The surface this nanobody covered on its target, the ribonuclease P protein component of a Syntrophomonadaceae bacterium, ran from a helix across the face of a beta sheet to a stretch rich in arginine and lysine. It offered exposed aromatic rings, small hydrophobic side chains and a positively charged rim.

Target sequence: MLDKDSRIRKNKDYQRIFQKSRWISGRWVTLHYRSGEGKRSRWGIVVSRRVGNAVVRNRVRRKIRVICAALDLRLTRKIDLIIVGKKGIDKADFWDLKADLEQICRRAQLIRERGKVEPEKKGTEHGK

Starting nanobody: EVQLVESGGGLVQAGGSLRLSCVASGIGASLDVAAWYRQPPGNERDWVATIQGGSTFYADSVKGRFTVSRDNAKNTLYLQMNSLEPEDTATYYCWDIENDIWGQGTLVTVSS

Co-folded model of the target and the binder:
Amino acid sequence: MLDKDSRIRKNKDYQRIFQKSRWISGRWVTLHYRSGEGKRSRWGIVVSRRVGNAVVRNRVRRKIRVICAALDLRLTRKIDLIIVGKKGIDKADFWDLKADLEQICRRAQLIRERGKVEPEKKGTEHGK
Amino acid sequence: EVQLVESGGGLVQAGGSLRLSCVASGIGASLDVAAWYRQPPGNERDWVATIQGGSTFYADSVKGRFTVSRDNAKNTLYLQMNSLEPEDTATYYCWDIENDIWGQGTLVTVSS
Repeated sequence: MLDKDSRIRKNKDYQRIFQKSRWISGRWVTLHYRSGEGKRSRWGIVVSRRVGNAVVRNRVRRKIRVICAALDLRLTRKIDLIIVGKKGIDKADFWDLKADLEQICRRAQLIRERGKVEPEKKGTEHGK
Repeated sequence: EVQLVESGGGLVQAGGSLRLSCVASGIGASLDVAAWYRQPPGNERDWVATIQGGSTFYADSVKGRFTVSRDNAKNTLYLQMNSLEPEDTATYYCWDIENDIWGQGTLVTVSS
């Protein structure tokens, strides 16, 4: 679980992140991110009221927090992140959500691939 | 499937006011987590305001002058812009963050 110091709680912090963040979208979430300001990376989690009642929303937030805690250990630098749940996220199972968050963090170059040598890319990508 | 249509842009003198609308349509349309961005001529899109449920967030350059709000019955996001300045001249875009859909934009021109 992410501890209190790893969570974005202040409106000014959300404003700061939105002000200059990049974003990238996956199947279940949109990730906003920028260079971190503090001593550690921090995570904000946004789940719309349209996802469900308070119980459903808190369950979704808890799933995301568990996944973020694992990803936090793999971040290559201090990053402030906001995760916005997309429509239907209450129906995503834990492993699909985990795979989605992991792949968008990898695409944004925020984590490296586990147990692998850095991928070598031979100067073509249409040669498939 | 979800579409966003912005309207309400136009030419206004400095100190004036405009109200922008963003109407969401289609299955799954909401705007519960949505934002306004703007793109000044020749520049990148800048964040203006975000609405997230009952919370609102504003860029420093517009705080106190702009108000974002939502009419859930009409699936419409509003941006009330007061005390407009020439620096507010831009194309304003609505973003439904949950569906990751952008509108086509509405142009606001503020003359001095």

Nothing was measured at the bench, and every structure and outcome here came from a computer prediction. Residues are numbered sequentially along each chain, with no antibody scheme, and edits always refer to the binder.

At the outset, binder W47, T50 and F57 gathered around target F18 on the helix. Binder Y37, W95 and W102 covered target W23 on the sheet, while CDR1 lay against target S48, R49 and R50. Each mutant was compared with the baseline, the best design up to that point.

The first mutant combined G28P in CDR1 with N99S and D100M in CDR3, and it lost to the baseline on predicted affinity. Binder G28 and N99 had only grazed target K87, but D100 had hydrogen-bonded to target S25 and rested against K86. Methionine cannot replace those polar interactions well, although the mutant could not be docked reliably and no single edit could be blamed.

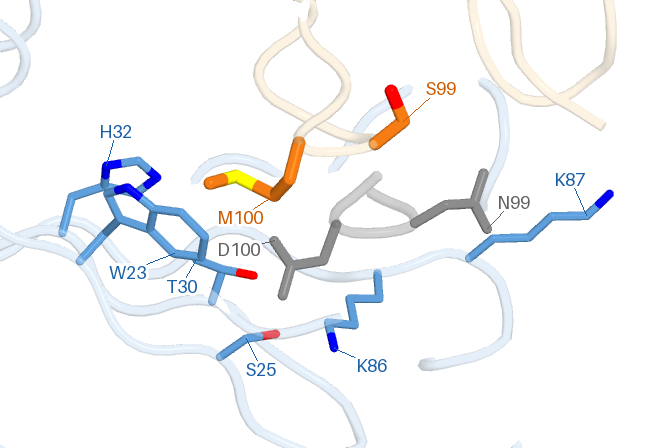
D100M and N99S near target S25, K86 and K87, with old side chains in gray, new ones in orange and target residues in blue. These views use one predicted model apiece and draw its polar contacts as dashes; some don't hold up in repeat predictions, and the text doesn't count them.

Predicted binding after F57H, I97N and D100Y was weaker. Binder F57 had lain across target N11, Y14 and F18, and I97 against target V84. Both became more polar while the aspartate at 100 was removed. Poorer hydrophobic contact was a plausible cause, but the new placement was too uncertain to show it.

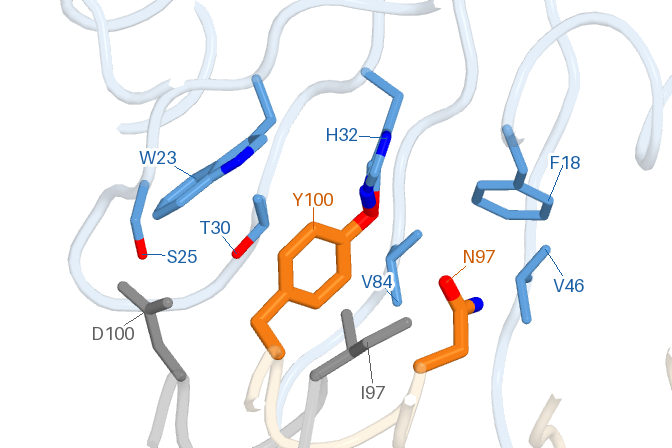
D100Y and I97N beside target S25, T30, H32 and V84.

Carrying G28D, Q52R, Y58W and I97R, the modelled complex appeared less stable than the baseline. Binder Q52 and I97 had touched target V46 and V84, so the arginines may have put positive charge against nonpolar spots on an already basic protein. Binder Y58 had bonded to target Q15 through its backbone, which tryptophan could in principle also do. No dependable structure emerged to separate these effects.

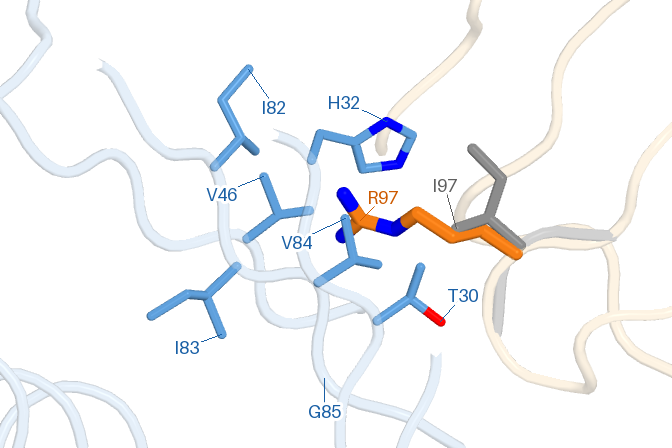
I97R near target T30, V46 and V84, with the mutant laid onto the earlier design's pose.

With D32L in CDR1, predicted binding went up. The aspartate had formed a salt bridge with target R49 and hydrogen bonds to S48 and the R49 backbone, besides touching R50. Leucine gave up the polar bonds and simply leaned on both arginines, while binder V33 and E98 lost their packing against target S48. Arginine has a hydrocarbon stalk, and covering it may have been worth more than bonds that required stripping water from a carboxylate. This mutant became the baseline.

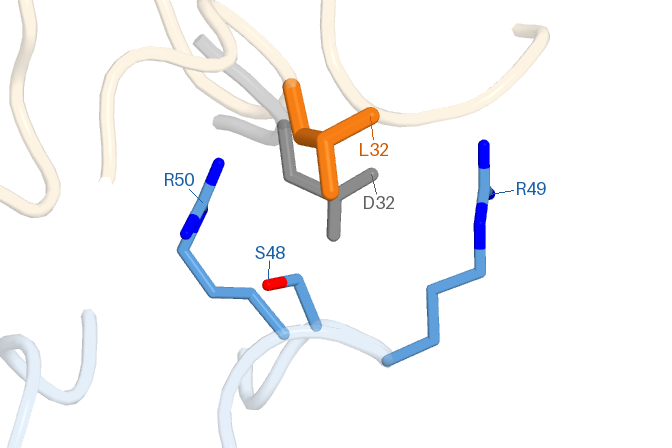
D32L beside target S48, R49 and R50.

If tested, Q52I in CDR2 would be expected to come out ahead of that baseline. Glutamine had touched target V46, whereas isoleucine reached both V46 and F18, and binder D60 regained a hydrogen bond to target Q15. A nonpolar side chain apparently suited the space between a valine and an aromatic ring better than an amide did. The edit was kept.

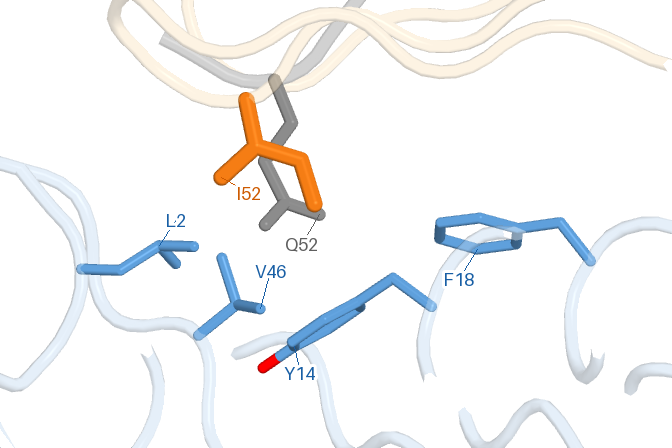
Q52I among target L2, Y14, F18 and V46.

Against the baseline, N99S roughly tied on predicted affinity. Asparagine had brushed target K87, and serine brushed R50 instead. A salt bridge appeared between binder D96 and target R50 without a clear net benefit. Neither neutral side chain seemed to do much at this edge, and the baseline stood.

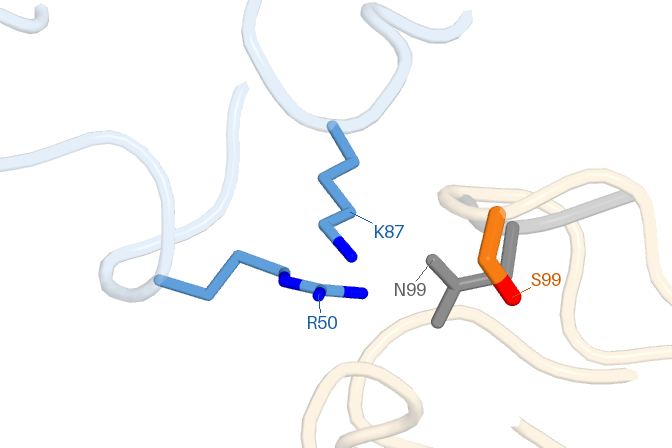
N99S near target R50 and K87.

After I52W, N99D and D100Y, binding was computed to be far weaker. Tryptophan may have been too large for the space binder I52 filled beside target F18 and V46. Tyrosine also removed the carboxylate with which binder D100 engaged target S25 and, by now, salt-bridged K86. Without a trustworthy arrangement of the two proteins, the part played by each edit, including N99D, remained unknown.

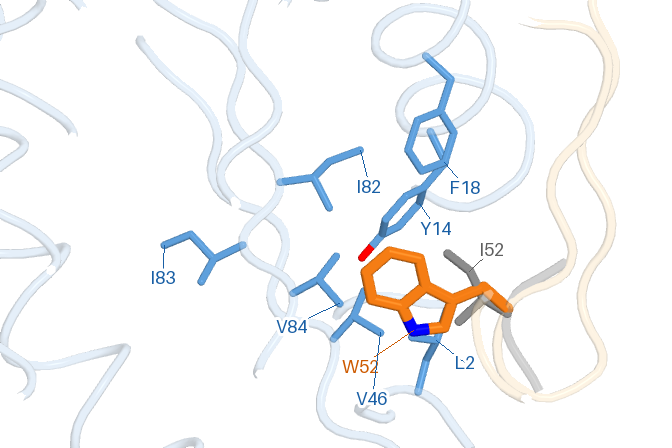
I52W near target Y14, F18, V46 and V84, with the mutant laid onto the earlier design's pose.

With F57D alone, the predicted complex looked far less stable than the baseline. The phenylalanine had been resting on target N11 and Y14, and the aspartate mutant found no convincing way to bind. This part of the helix seemed to need a broad ring against it, which a short, charged side chain could not supply even on a basic target.

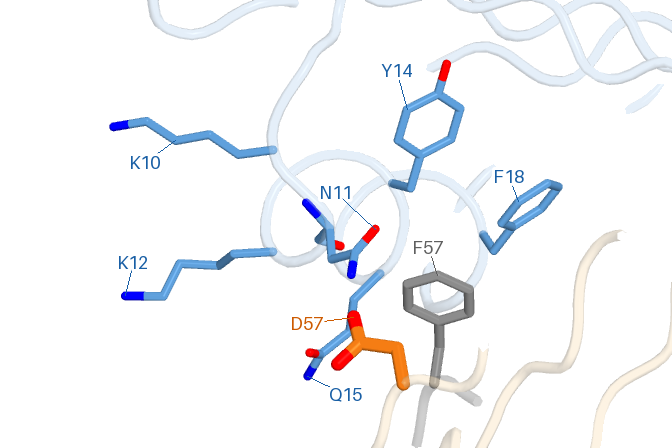
F57D beside target N11, Y14, Q15 and F18.

Predicted binding went down with L32W. In the baseline, leucine touched target S48, R49 and R50. Tryptophan kept S48 and R49 but missed R50, and the hydrogen bond from binder D60 to target Q15 disappeared. The flexible, medium-sized leucine probably fitted along the arginines better than a rigid double ring, so binder L32 stayed.

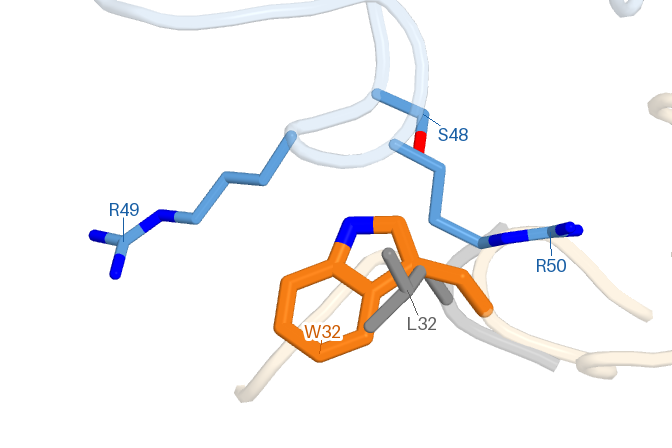
L32W against target S48, R49 and R50.

A mutant with G53M, G54E and F57Y in CDR2, plus N99S, was expected to finish ahead of the baseline. Neither glycine had made lasting contact, but binder M53 now touched target S48 and E54 formed a salt bridge with target R49. Binder Y57 kept a ring on target N11 and Y14, extended to Q15 and F18, and hydrogen-bonded to N11. Binder S99 only skimmed target K87. Any of the CDR2 edits could have helped, and all four changes were carried forward.

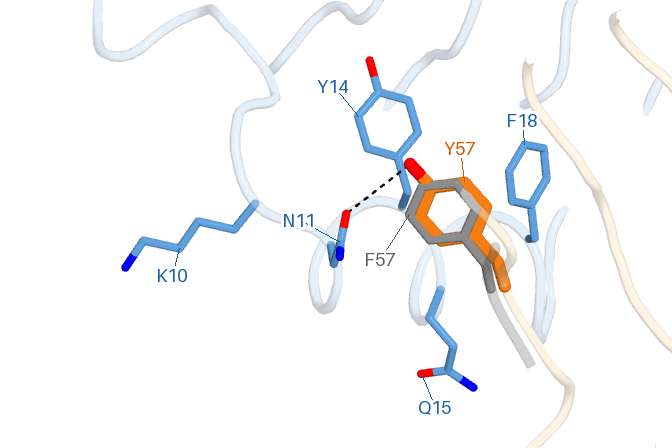
F57Y beside target N11, Y14, Q15 and F18.

The CDR1 edits A29K, S30K and V33A lost heavily to the new baseline on predicted affinity. Binder A29 and S30 had lain near target R50, and V33 had sat on target V46 and V84. The nanobody now bound in a different pose, with neither lysine making stable contact and A33 touching the target's F94 and W95. Repulsion from the arginines and a smaller hydrophobic anchor could each have undermined the original placement.

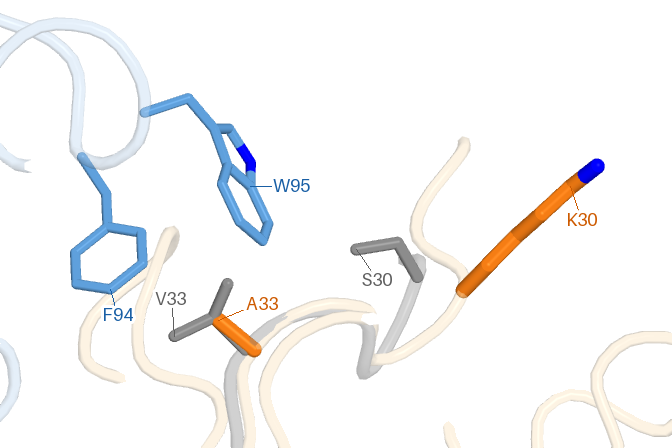
V33A and S30K with target F94 and W95, the old binder laid onto the new pose.

Modelled binding after A29E, Y57F and S99D was stronger. Binder positions 29 and 99 had been at the margins of the interface. Now E29 formed a salt bridge with target R49 and a backbone hydrogen bond with R50, and D99 paired with R50, as did binder D96 and E98. Binder F57 covered the same helix residues as tyrosine, without the hydrogen bond to target N11. Charge matching was the likeliest explanation, though the edits were not tried separately here. Together they formed the new baseline.

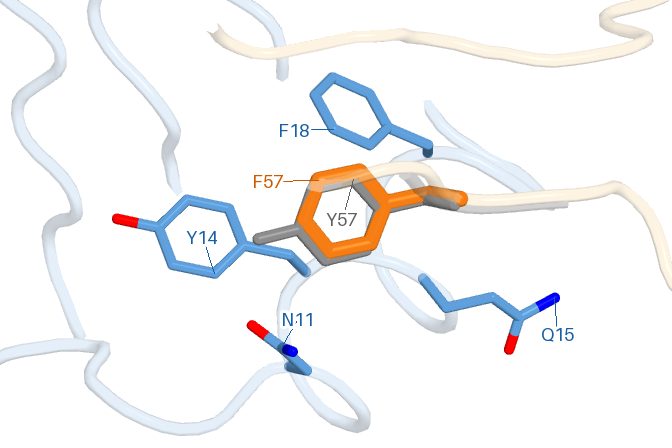
Y57F against target N11, Y14, Q15 and F18.

Carrying I52L, the complex was predicted to be more stable than the baseline. Leucine retained target F18 and V46 and also reached Y14. The two side chains are the same size, but leucine branches farther from the backbone, which may have let it fit this hydrophobic patch more closely. The edit was adopted.

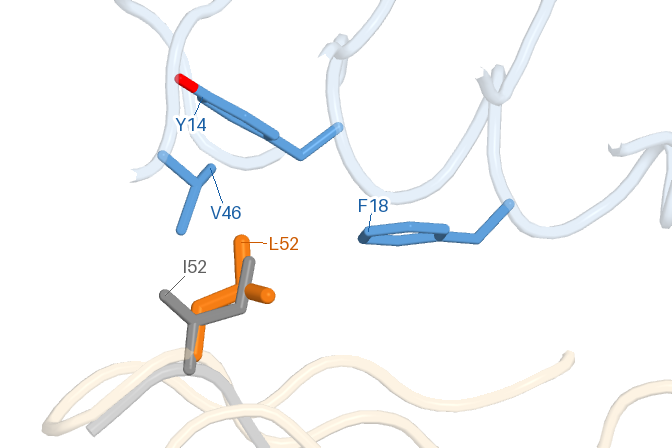
I52L among target Y14, F18 and V46.

With L32S, L52P, D96T and E98S, computed binding fell sharply. These edits removed the leucine on target R49 and R50, the leucine on target Y14, F18 and V46, and two carboxylates paired with target R50. Binder E98 had also hydrogen-bonded to target S48 and, backbone to backbone, to K87. So much changed at once that, with no reliable complex to inspect, the loss could not be apportioned.

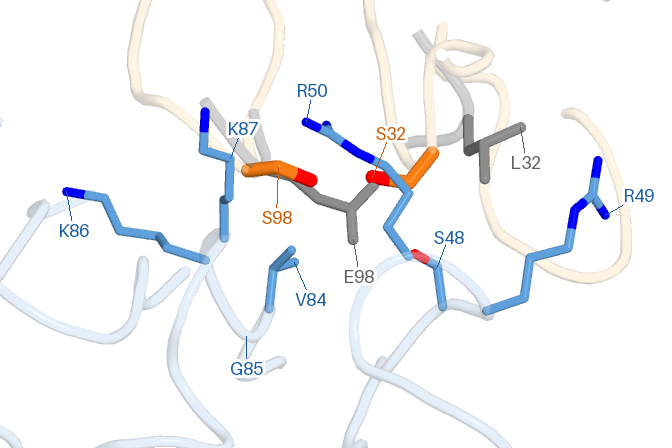
E98S and L32S near target S48, R49, R50 and K87, with the mutant laid onto the earlier design's pose.

D100E would be expected to come out far behind the baseline if tested. Glutamate kept the hydrogen bond to target S25 and the salt bridge to K86, but no longer packed against that lysine. Nearby, binder W95 lost target T30, D96 lost its salt bridge to target R50, and E98 lost its backbone bond to target K87. One extra methylene may have displaced CDR3, suggesting that length mattered here as well as charge.

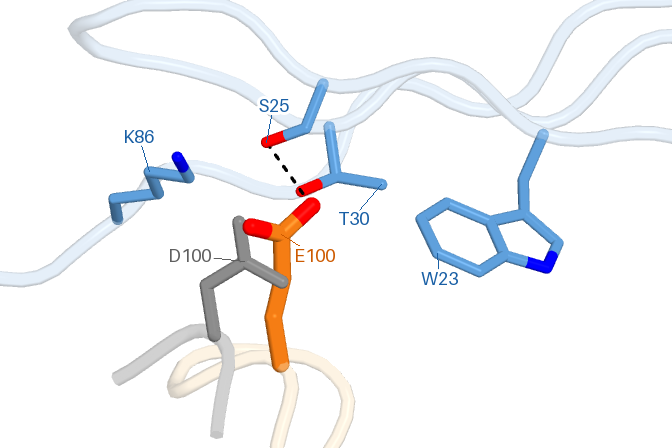
D100E beside target W23, S25, T30 and K86.

The CDR2 mutant with T50Y, F57Y and A59S lost to the baseline on predicted affinity. Binder Y50 kept threonine's contact with target F18 and added packing and a hydrogen bond to H32. Binder Y57 again bonded to target N11, while S59, like alanine, hardly met target Q15 and Q19. However, binder Y37, W47 and L52 lost target W23, Q15 and V46, respectively. Since Y57 had appeared in an improved mutant, crowding by Y50 was a reasonable but unproven explanation.

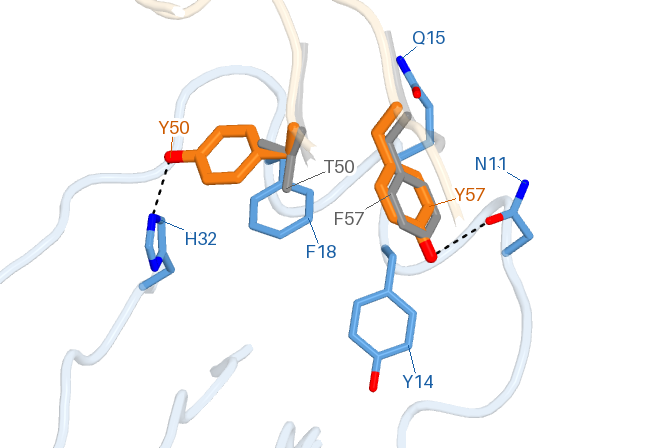
F57Y and T50Y near target N11, Y14, F18 and H32.

The best design overall was therefore the baseline established by I52L. It differed from the start by A29E, D32L, Q52L, G53M, G54E and N99D, and was predicted to bind far better, with a confidently modelled interface. The salt bridge first made by binder E54 was not among its final contacts.

Final nanobody: EVQLVESGGGLVQAGGSLRLSCVASGIGESLLVAAWYRQPPGNERDWVATILMESTFYADSVKGRFTVSRDNAKNTLYLQMNSLEPEDTATYYCWDIEDDIWGQGTLVTVSS

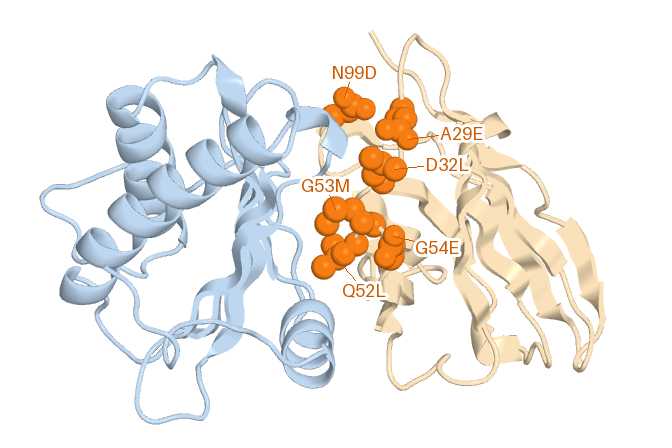
The whole final complex, with the target in pale blue, the binder in pale orange and side chains that differ from the start as orange spheres.

For this target, the predictions favored a hydrophobic center with an acidic edge. They preferred leucine at binder position 52 against target Y14, F18 and V46, phenylalanine or tyrosine at 57 on the helix, and leucine at 32 along target R49 and R50. Binder V33 and I97 covered target V84, and the unedited aromatics Y37, W47, W95 and W102 covered target F18 and W23. At the edge, the best design placed carboxylates at binder 29, 96, 98 and 99 around target R49 and R50, with aspartate specifically at 100 for target S25 and K86. The predictions argued against aspartate at 57, tryptophan at 32 and glutamate at 100. Less certainly, since the evidence came from combined edits, they disfavored added positive charge, a smaller residue at 33 and bulky rings at 50 or 52.